Reading Mutants of a Nanobody Against UPF0235 Protein BHK69_03685

The target is UPF0235 protein BHK69_03685 from Alphaproteobacteria, and the binder is a nanobody. Residues are numbered sequentially along each chain as shown.

Target sequence: MPAWRESPDGLLLSVRLTPRGGRDGLDGVETLADGREVLKVRVRASPSDGEANAALVALLAKLLGLPRSRVTLVAGASARSKTVLLEGDSATLLARLAAFLAAG

Starting nanobody, the first baseline: QVQLVESGGGLVQAGGSLRLSCAASERLFRLYDMGWFRQAPGKEREFVAAISLVGGKTDYADSVKGRFTISRDNNKNTISLQMNSLKPEDTAVYYCAALPVFSSLRREERYEHWGQGTQVTVSS

This is the structural model for those sequences.
């Protein structure tokens, strides 16, 4: 299972969120024990679900140049793996994600 | 529906060169990394080379490094494999394949789309 898939509205990302990560950032793609792939994301926010989820949305919106209204947590609010919808052109969004992963 | 089509296979003498091409559908080409695998008679299919969509990063199997060059032409929606200094052990069916970006380039099970293959035969 790849870390992303296309949807009619844009791009669905599979994310593993780590709160209290020191710095906000993207840490690459990890393969889980069941073979699913996830984009690792760190946020400084506390581990409370509401704060960590809000920080995730804010970070992705900032990195991708999207308004927050176009970044939606659609599954996994209390789970280790989360699904985020990014509204926009999938190829453009993937290119921006890849550039951040390569730089960093 | 045919999404990947290989061409350029054939018979060549050892030490010679061949260039393989793979045409991809527009959708695959704009969302997927692409690579080459090969399968010799009686052997398991093995990774040869891959090229990432973003940044153009390449990865090569040790057995072909320095002899083979993978490239990507975004205007023609193709990848190519330039094969130099060919050896009889390079004889195989060569498959073009595509995997979603951000996945592990060497892991065959991650590749979701496969061409039908093109035969390369290297004679002594």
């Amino acid at each position: 299972m790849p870390a992303w898939r296309e949807s009619p509205d844009g791009l669905l990302l599979s994310v593993r969120l780590t709160p209290r990560g020191g710095r906000d950032g993207l840490d690459g793609v990890e393969t889980l024990a069941d073979g699913r792939e996830v984009l690792k994301v760190r946020v400084r926010a506390s581990p409370s679900d509401g704060e960590a989820n809000a920080a995730l949305v804010a970070l992705l919106a900032k990195l991708l140049g999207l308004p927050r209204s176009r970044v939606t947590l659609v599954a996994g609010a209390s789970a280790r793996s989360k699904t985020v919808l990014l509204e926009g052109d999938s190829a453009t969004l993937l290119a921006r994600l890849a550039a951040f992963l390569a730089a960093g | 529906q045919v999404q990947l089509v290989e061409s350029g296979g054939g018979l060549v003498q050892a030490g010679g060169s061949l260039r393989l091409s793979c045409a991809a559908s527009e959708r695959l080409f704009r969302l997927y990394d692409m690579g080459w695998f090969r399968q010799a008679p009686g052997k398991e299919r093995e990774f040869v080379a891959a090229i990432s969509l973003v940044g153009g990063k390449t990865d090569y199997a040790d057995s072909v490094k320095g002899r083979f060059t993978i490239s990507r032409d975004n205007n023609k929606n193709t990848i190519s494999l330039q094969m130099n200094s060919l050896k009889p052990e390079d004889t195989a069916v060569y498959y073009c394949a595509a995997l979603p970006v951000f996945s592990s380039l060497r892991r065959e099970e991650r590749y979701e789309h496969w061409g039908q293959g093109t035969q390369v035969t290297v004679s002594s």

Every structure and every outcome described here is computed by a model; none has been measured in a laboratory.

1. The first mutant carries L31F in CDR1 and S103Y in CDR3. In the baseline, L31 rests against the target's E6, S90 and A91, while S103 hydrogen-bonds to the target's E37. Both substitutions swap a smaller side chain for a larger aromatic one. With L31F and S103Y, the predicted hold of the binder on the target loosens greatly, so the baseline stays. The model settles on no trustworthy pose, which leaves the new contacts unknown. Added bulk at one or both sites may be hard to fit, but the pair cannot be separated here.

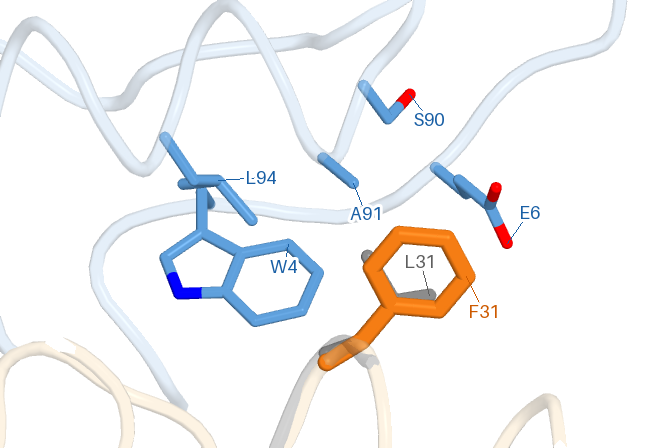
L31F beside the target's W4, E6, S90, A91 and L94, laid onto the earlier design's pose, with the old side chain gray, the new one orange and the target blue. Each close-up shows one of several predicted models, with close polar atoms joined by dashes; the discussion ignores those that don't recur across predictions.

2. Next come R30L in CDR1 and S104Y in CDR3. R30 only grazes the target's D89 and A91, and S104 sits at the edge of E37. For R30L and S104Y, the model expects binding to fall sharply, and the baseline is kept. No reliable placement emerges for either new side chain. R30L removes a positive charge near the acidic D89, which may be part of the cost, though S104Y changes at the same time.

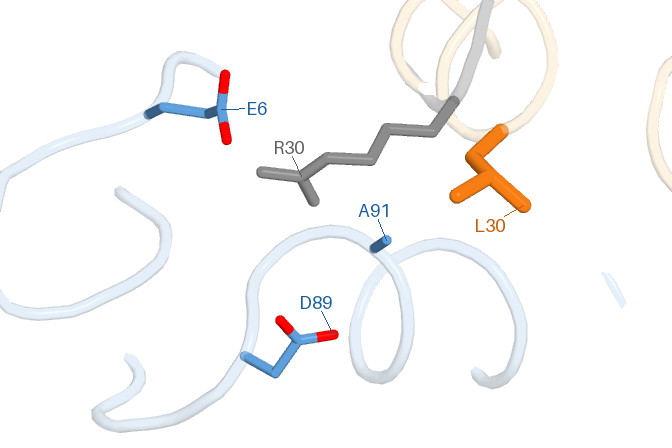
R30L, with the target's E6, D89 and A91.

3. This mutant pairs L31S with S104T. L31 is the greasy CDR1 residue lying against E6, S90 and A91 of the target; S104 still has only a marginal brush with E37. L31S makes its site small and polar, whereas S104T adds little bulk and keeps the hydroxyl. With L31S and S104T, predicted binding weakens greatly, and neither substitution is carried forward. The contacts cannot be read, because the modelled pose is too uncertain. Loss of leucine's nonpolar surface is a plausible contributor.

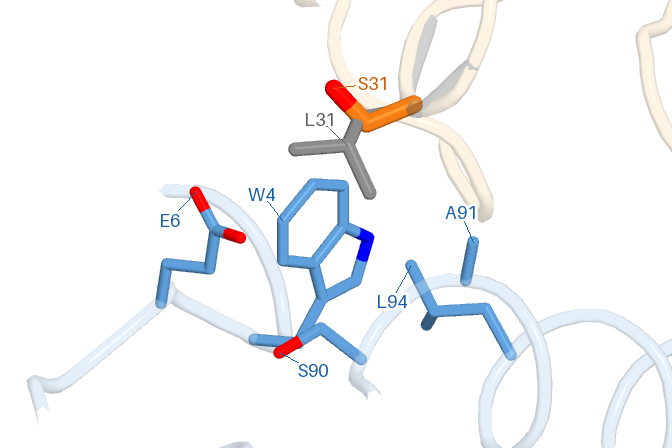
L31S, laid onto the earlier design's pose, near the target's W4, E6, S90, A91 and L94.

4. Here R30Y joins P100G. R30 lies lightly near the target's D89 and A91, and P100, in CDR3, packs against the target's P2 and W4. If the binder undergoes R30Y and P100G, its complex with the target is expected to form far less readily. The baseline is unchanged, and the mutant's interface stays unresolved. Glycine has no side chain with which to cover P2 and W4, so P100G probably gives up nonpolar contact; R30Y may add its own penalty.

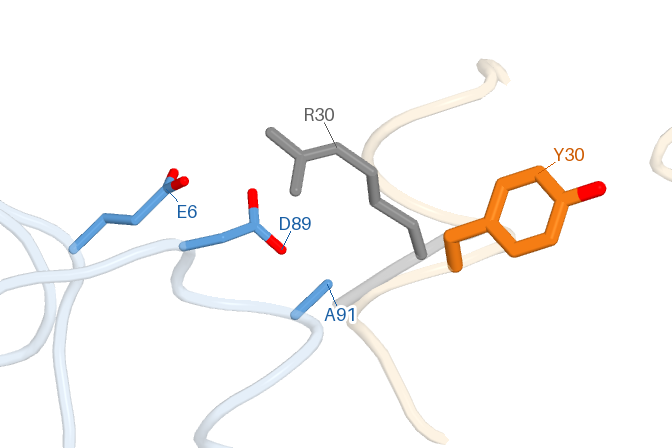
R30Y, laid onto the earlier design's pose, near the target's E6, D89 and A91.

5. Two neighbors in CDR3 change together: F102E and S103G. F102 is buried among the target's W4, V29, L94, L97, A98 and L101, and S103 hydrogen-bonds to E37. The F102E, S103G mutant's predicted binding to the target falls far short of the baseline, which therefore stays. Its pose is not dependable enough to show what replaces the old contacts. A charged glutamate is likely a poor match for such a nonpolar pocket, and glycine cannot supply the serine side chain's hydrogen bond. Their shares of the loss remain unknown.

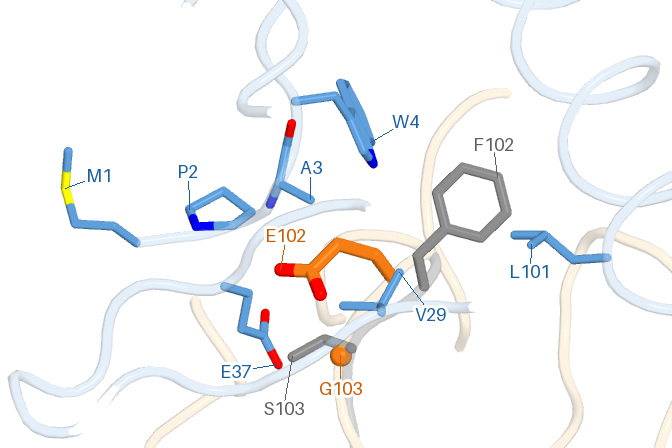
F102E and S103G, laid onto the earlier design's pose, near the target's M1, P2, A3, W4, V29, E37 and L101.

6. The next pair is S103K and R110V, both in CDR3 and both near the target's E37. S103 hydrogen-bonds to that residue. R110 packs on it, forms a salt bridge with it and also hydrogen-bonds to the backbone of the target's G35. With S103K and R110V, the predicted hold of the binder on the target loosens greatly, and the baseline remains. No confident new contacts can be listed. Valine cannot form a salt bridge, so losing R110's charge may matter; the positive charge brought by S103K evidently does not rescue the pair.

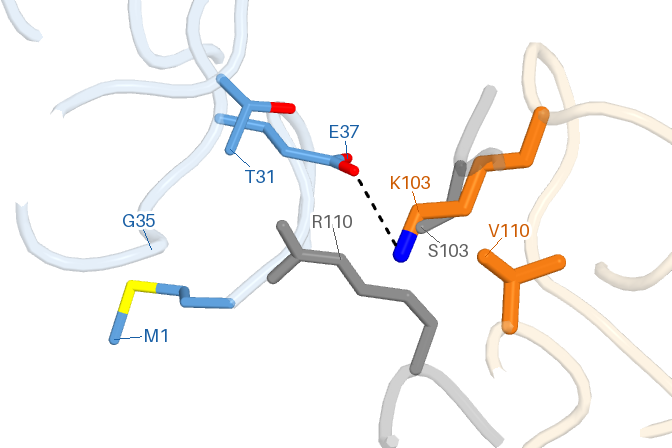
R110V and S103K, with the target's M1, T31, G35 and E37.

7. V101L and S103N are tried together. V101 packs on the target's W4 and L94, and its backbone hydrogen-bonds to W4; S103 hydrogen-bonds to E37. Both substitutions look mild: leucine is still nonpolar, and asparagine is still polar. For V101L and S103N, the model expects binding to fall sharply, so the baseline carries on. The new arrangement is too uncertain to interpret. Leucine's extra size may not suit the space beside W4 and L94, but the contacts do not settle the matter.

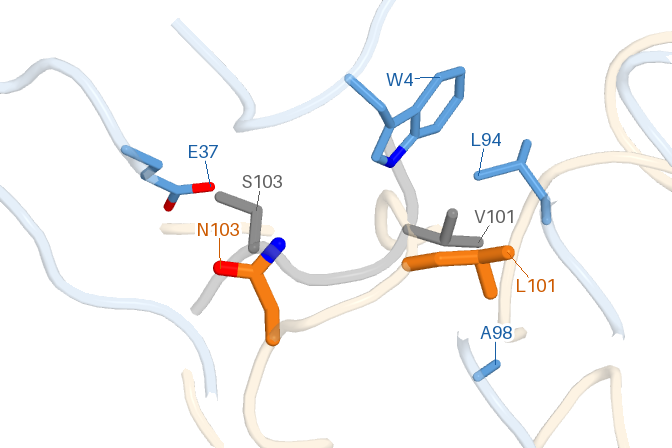
V101L and S103N, with the target's W4, E37, L94 and A98.

8. This mutant brings P100M and F102W. P100 lies on the target's P2 and W4, and F102 fills the nonpolar patch formed by W4, V29, L94, L97, A98 and L101. Both newcomers are large and mostly nonpolar, so the general character of the surface is preserved. With P100M and F102W, predicted binding weakens greatly, and neither change is kept. The model offers no firm pose to examine. Tryptophan is bigger than phenylalanine and may overfill its site, though P100M could be equally responsible.

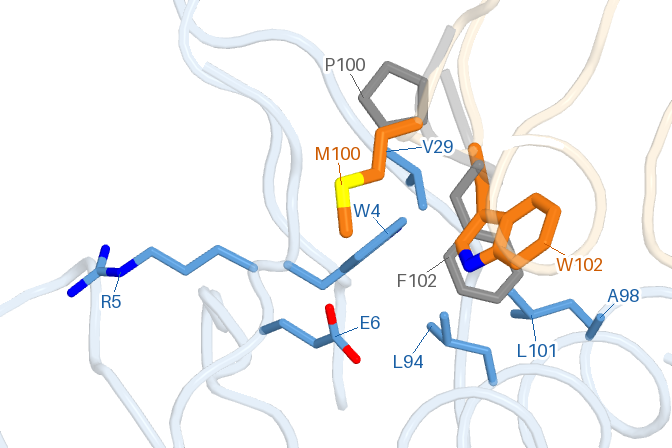
F102W and P100M, laid onto the earlier design's pose, near the target's W4, R5, E6, V29, L94, A98 and L101.

9. R30K, in CDR1, is paired with E112L, late in CDR3. R30 skims the target's D89 and A91; E112 comes only marginally close to P2. Lysine keeps the positive charge at position 30, while leucine removes a negative charge at position 112. If the binder undergoes R30K and E112L, its complex with the target is expected to form less readily. The drop is plain rather than large, and the baseline holds its place. The pose is unclear, so the contacts do not explain the result or assign it to either substitution.

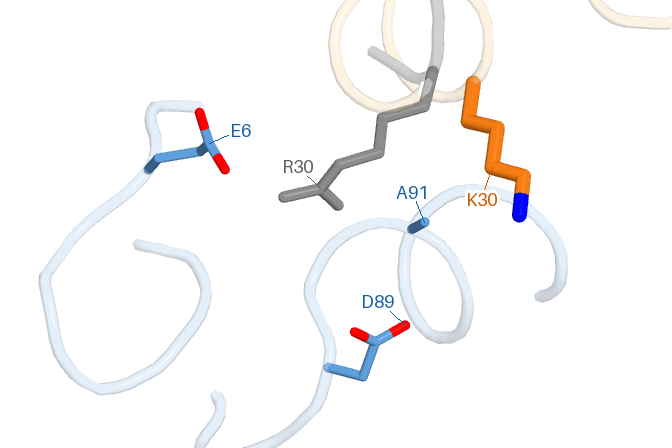
R30K, with the target's E6, D89 and A91.

10. F102L and S103Y now arrive together. F102 occupies the nonpolar patch of W4, V29, L94, L97, A98 and L101, and S103 hydrogen-bonds to E37. One side chain loses its aromatic ring just as its neighbor gains one. The F102L, S103Y mutant's predicted binding to the target far outperforms the baseline, and it becomes the new baseline.

L102 still packs on W4, L94, L97, A98 and L101, while Y103 packs on V29 and E37. The tyrosine side chain hydrogen-bonds to E37 and to the backbone of A3. Elsewhere, V54 gains packing on A99, and R107 gains a hydrogen bond to T31 and a salt bridge with E37. L31 gives up S90, P100 gives up P2, and R110 gives up the backbone of G35. The likely reason is that tyrosine offers both a broad ring and a polar hydroxyl, but the gain belongs to the pair.

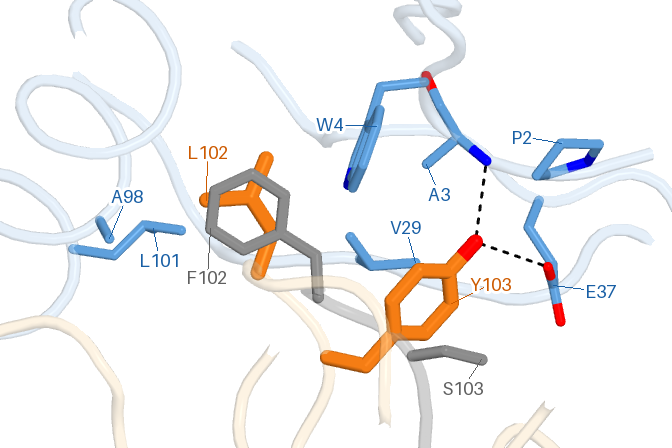
F102L and S103Y, with the target's P2, A3, W4, V29, E37, A98 and L101.

11. On the new baseline, L31A in CDR1 meets V54L in CDR2. L31 packs on E6 and A91 of the target, and V54 on the helical residues A95, A98 and A99. One side chain shrinks and the other grows. With L31A and V54L, the predicted hold of the binder on the target loosens greatly, so the baseline stands. No dependable contacts can be assigned. Alanine covers less nonpolar surface than leucine, which may contribute, while V54L might crowd its site.

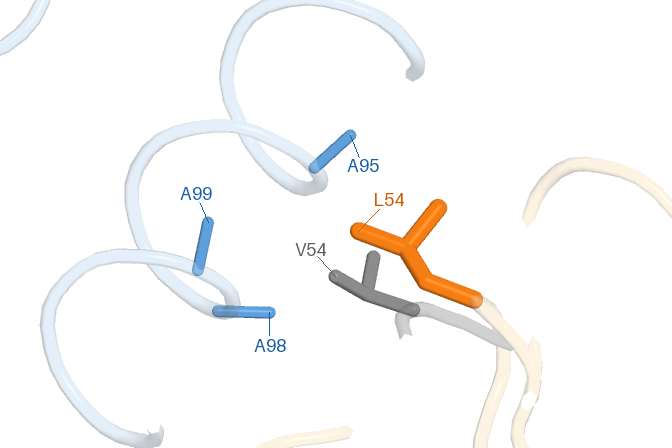
V54L, laid onto the earlier design's pose, near the target's A95, A98 and A99.

12. V101L is paired with L102F, which restores the starting residue at position 102. V101 packs on W4 and L94 and reaches W4 through a backbone hydrogen bond; L102 packs on W4, L94, L97, A98 and L101. For V101L and L102F, the model expects binding to fall sharply, and the baseline is retained. The pose gives no reliable view of the replacements. With Y103 now next door, the added bulk may be difficult to accommodate, but the two effects cannot be divided.

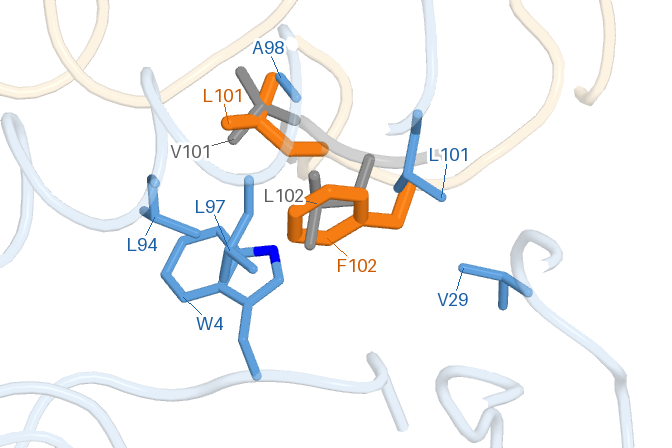
L102F and V101L, with the target's W4, V29, L94, L97, A98 and L101.

13. L99I and S104N both fall in CDR3, at positions with no steady contact to the target in the baseline. The first only reshapes a nonpolar side chain; the second exchanges one polar group for another. With L99I and S104N, predicted binding improves plainly, and both substitutions enter the baseline. Neither I99 nor N104 acquires a steady target contact, so the contacts do not explain the gain. An indirect effect on the loop is possible, but nothing here demonstrates it.

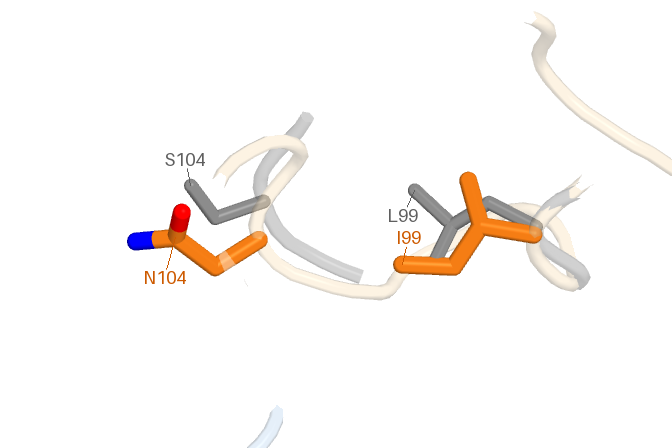
L99I and S104N, with no target residue close enough to be drawn.

14. V101T and Y103V are introduced next. V101 packs on W4 and L94 and makes its backbone hydrogen bond to W4. Y103 packs on A3, V29 and E37, and its side chain hydrogen-bonds to E37 and the backbone of A3. If the binder undergoes V101T and Y103V, its complex with the target is expected to form far less readily, and the baseline is kept.

This time the contacts are legible. T101 preserves those of V101, whereas V103 packs only on E37 and loses both the hydrogen bonds and the packing on A3 and V29. P100 regains P2, but L102 loses L97. The smaller, nonpolar valine cannot replace tyrosine's polar contacts, a likely part of the cost.

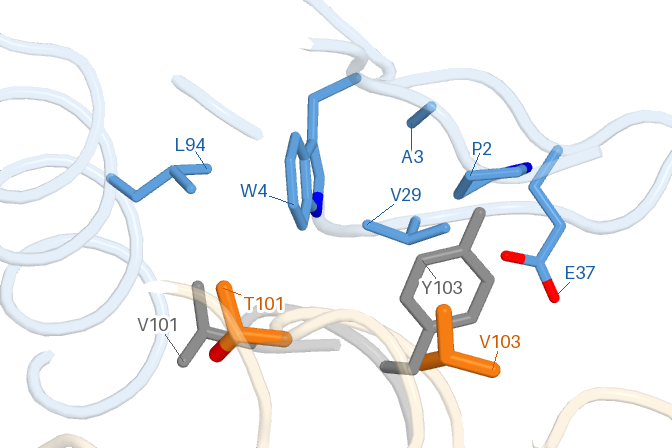
Y103V and V101T, with the target's P2, A3, W4, V29, E37 and L94.

15. L102V and R110Y share this mutant. L102 packs on W4, L94, L97 and A98, and R110 packs on E37 while forming a salt bridge with it. The L102V, R110Y mutant's predicted binding to the target falls far short of the baseline, which does not change. The modelled interface is not secure enough to read. Valine is smaller than leucine and may underfill the nonpolar patch, while tyrosine lacks arginine's positive charge opposite E37. Either loss, or both, could matter.

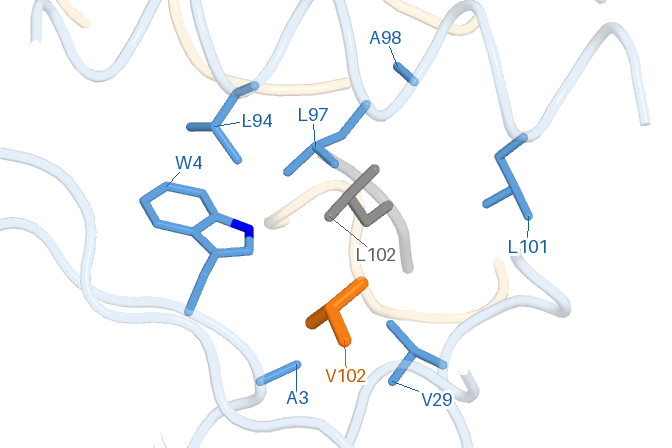
L102V, laid onto the earlier design's pose, near the target's A3, W4, V29, L94, L97, A98 and L101.

16. The substitutions here are V54H and Y103E. V54 packs on the alanines A95, A98 and A99, and Y103 reaches A3, V29 and E37 by packing, with hydrogen bonds to E37 and the backbone of A3. With V54H and Y103E, the predicted hold of the binder on the target loosens greatly, and the baseline persists. Its new contacts remain unresolved. Y103E places a negative charge near the target's own acidic E37, so repulsion is a reasonable suspicion; the more polar histidine may also suit the alanines poorly.

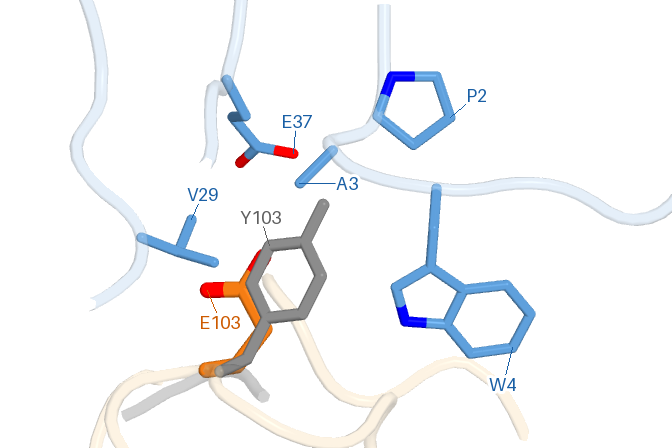
Y103E, laid onto the earlier design's pose, near the target's P2, A3, W4, V29 and E37.

17. V54I and P100M come together. V54 lies on A95, A98 and A99, and P100 packs on W4. Both new side chains are nonpolar and larger. For V54I and P100M, the model expects binding to fall sharply, so neither is adopted. Yet I54 keeps the alanine contacts, and M100 packs on both P2 and W4. Y103 loses its packing on A3, but that alone hardly accounts for so large a drop. The contacts leave the result largely unexplained.

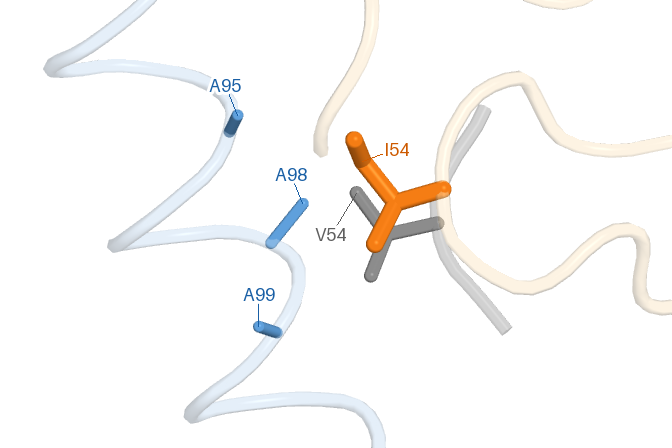
V54I, with the target's A95, A98 and A99.

The best design overall is the mutant from paragraph 13, which differs from the start by L99I, F102L, S103Y and S104N. Its predicted binding is far better than the starting design's, and the model is confident of its interface.

Best design: QVQLVESGGGLVQAGGSLRLSCAASERLFRLYDMGWFRQAPGKEREFVAAISLVGGKTDYADSVKGRFTISRDNNKNTISLQMNSLKPEDTAVYYCAAIPVLYNLRREERYEHWGQGTQVTVSS

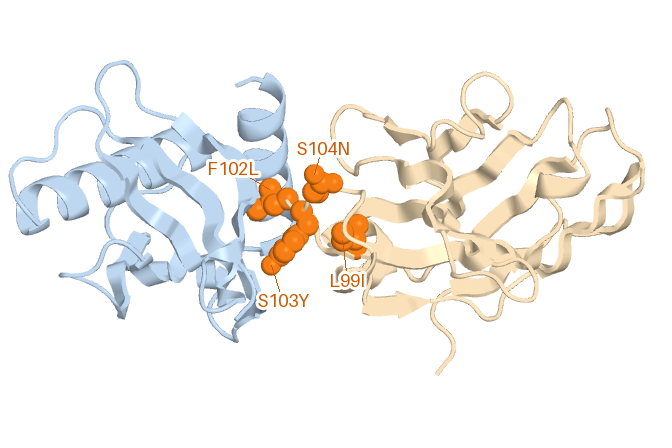
The whole final complex, with the target pale blue, the binder pale orange and the side chains that differ from the start shown as orange spheres.

What does this target want from a binder? The predictions favor a nonpolar core flanked by charge and hydrogen bonding. At position 102, a leucine against W4, L94, L97 and A98 appears in the best design. Glutamate, tryptophan, valine and a return to phenylalanine all occur in losing mutants, though always with a partner. Position 103 favors tyrosine in the company of L102, where it combines packing with hydrogen bonds to E37 and the backbone of A3. S103Y also appears in a losing mutant alongside L31F, so it is not a remedy in every setting.

Around E37, the predictions favor positive side chains: R110 and R107 both form salt bridges with it, and R27 does the same with E6. Avoid placing a negative charge beside E37, and be wary of removing R110. R30 is best left alone, since even the charge-preserving lysine appears in a weaker mutant.

Keep modest nonpolar residues at the remaining contacts: L31 by W4 and A91, V54 on the helix alanines, P100 and V101 at W4. Every replacement tried at these positions belongs to a losing pair, so caution is warranted, but no single change is proven harmful. Similar contacts do not guarantee similar predicted binding, as V54I with P100M shows. Finally, L99I with S104N suggests that positions without direct contact also deserve testing.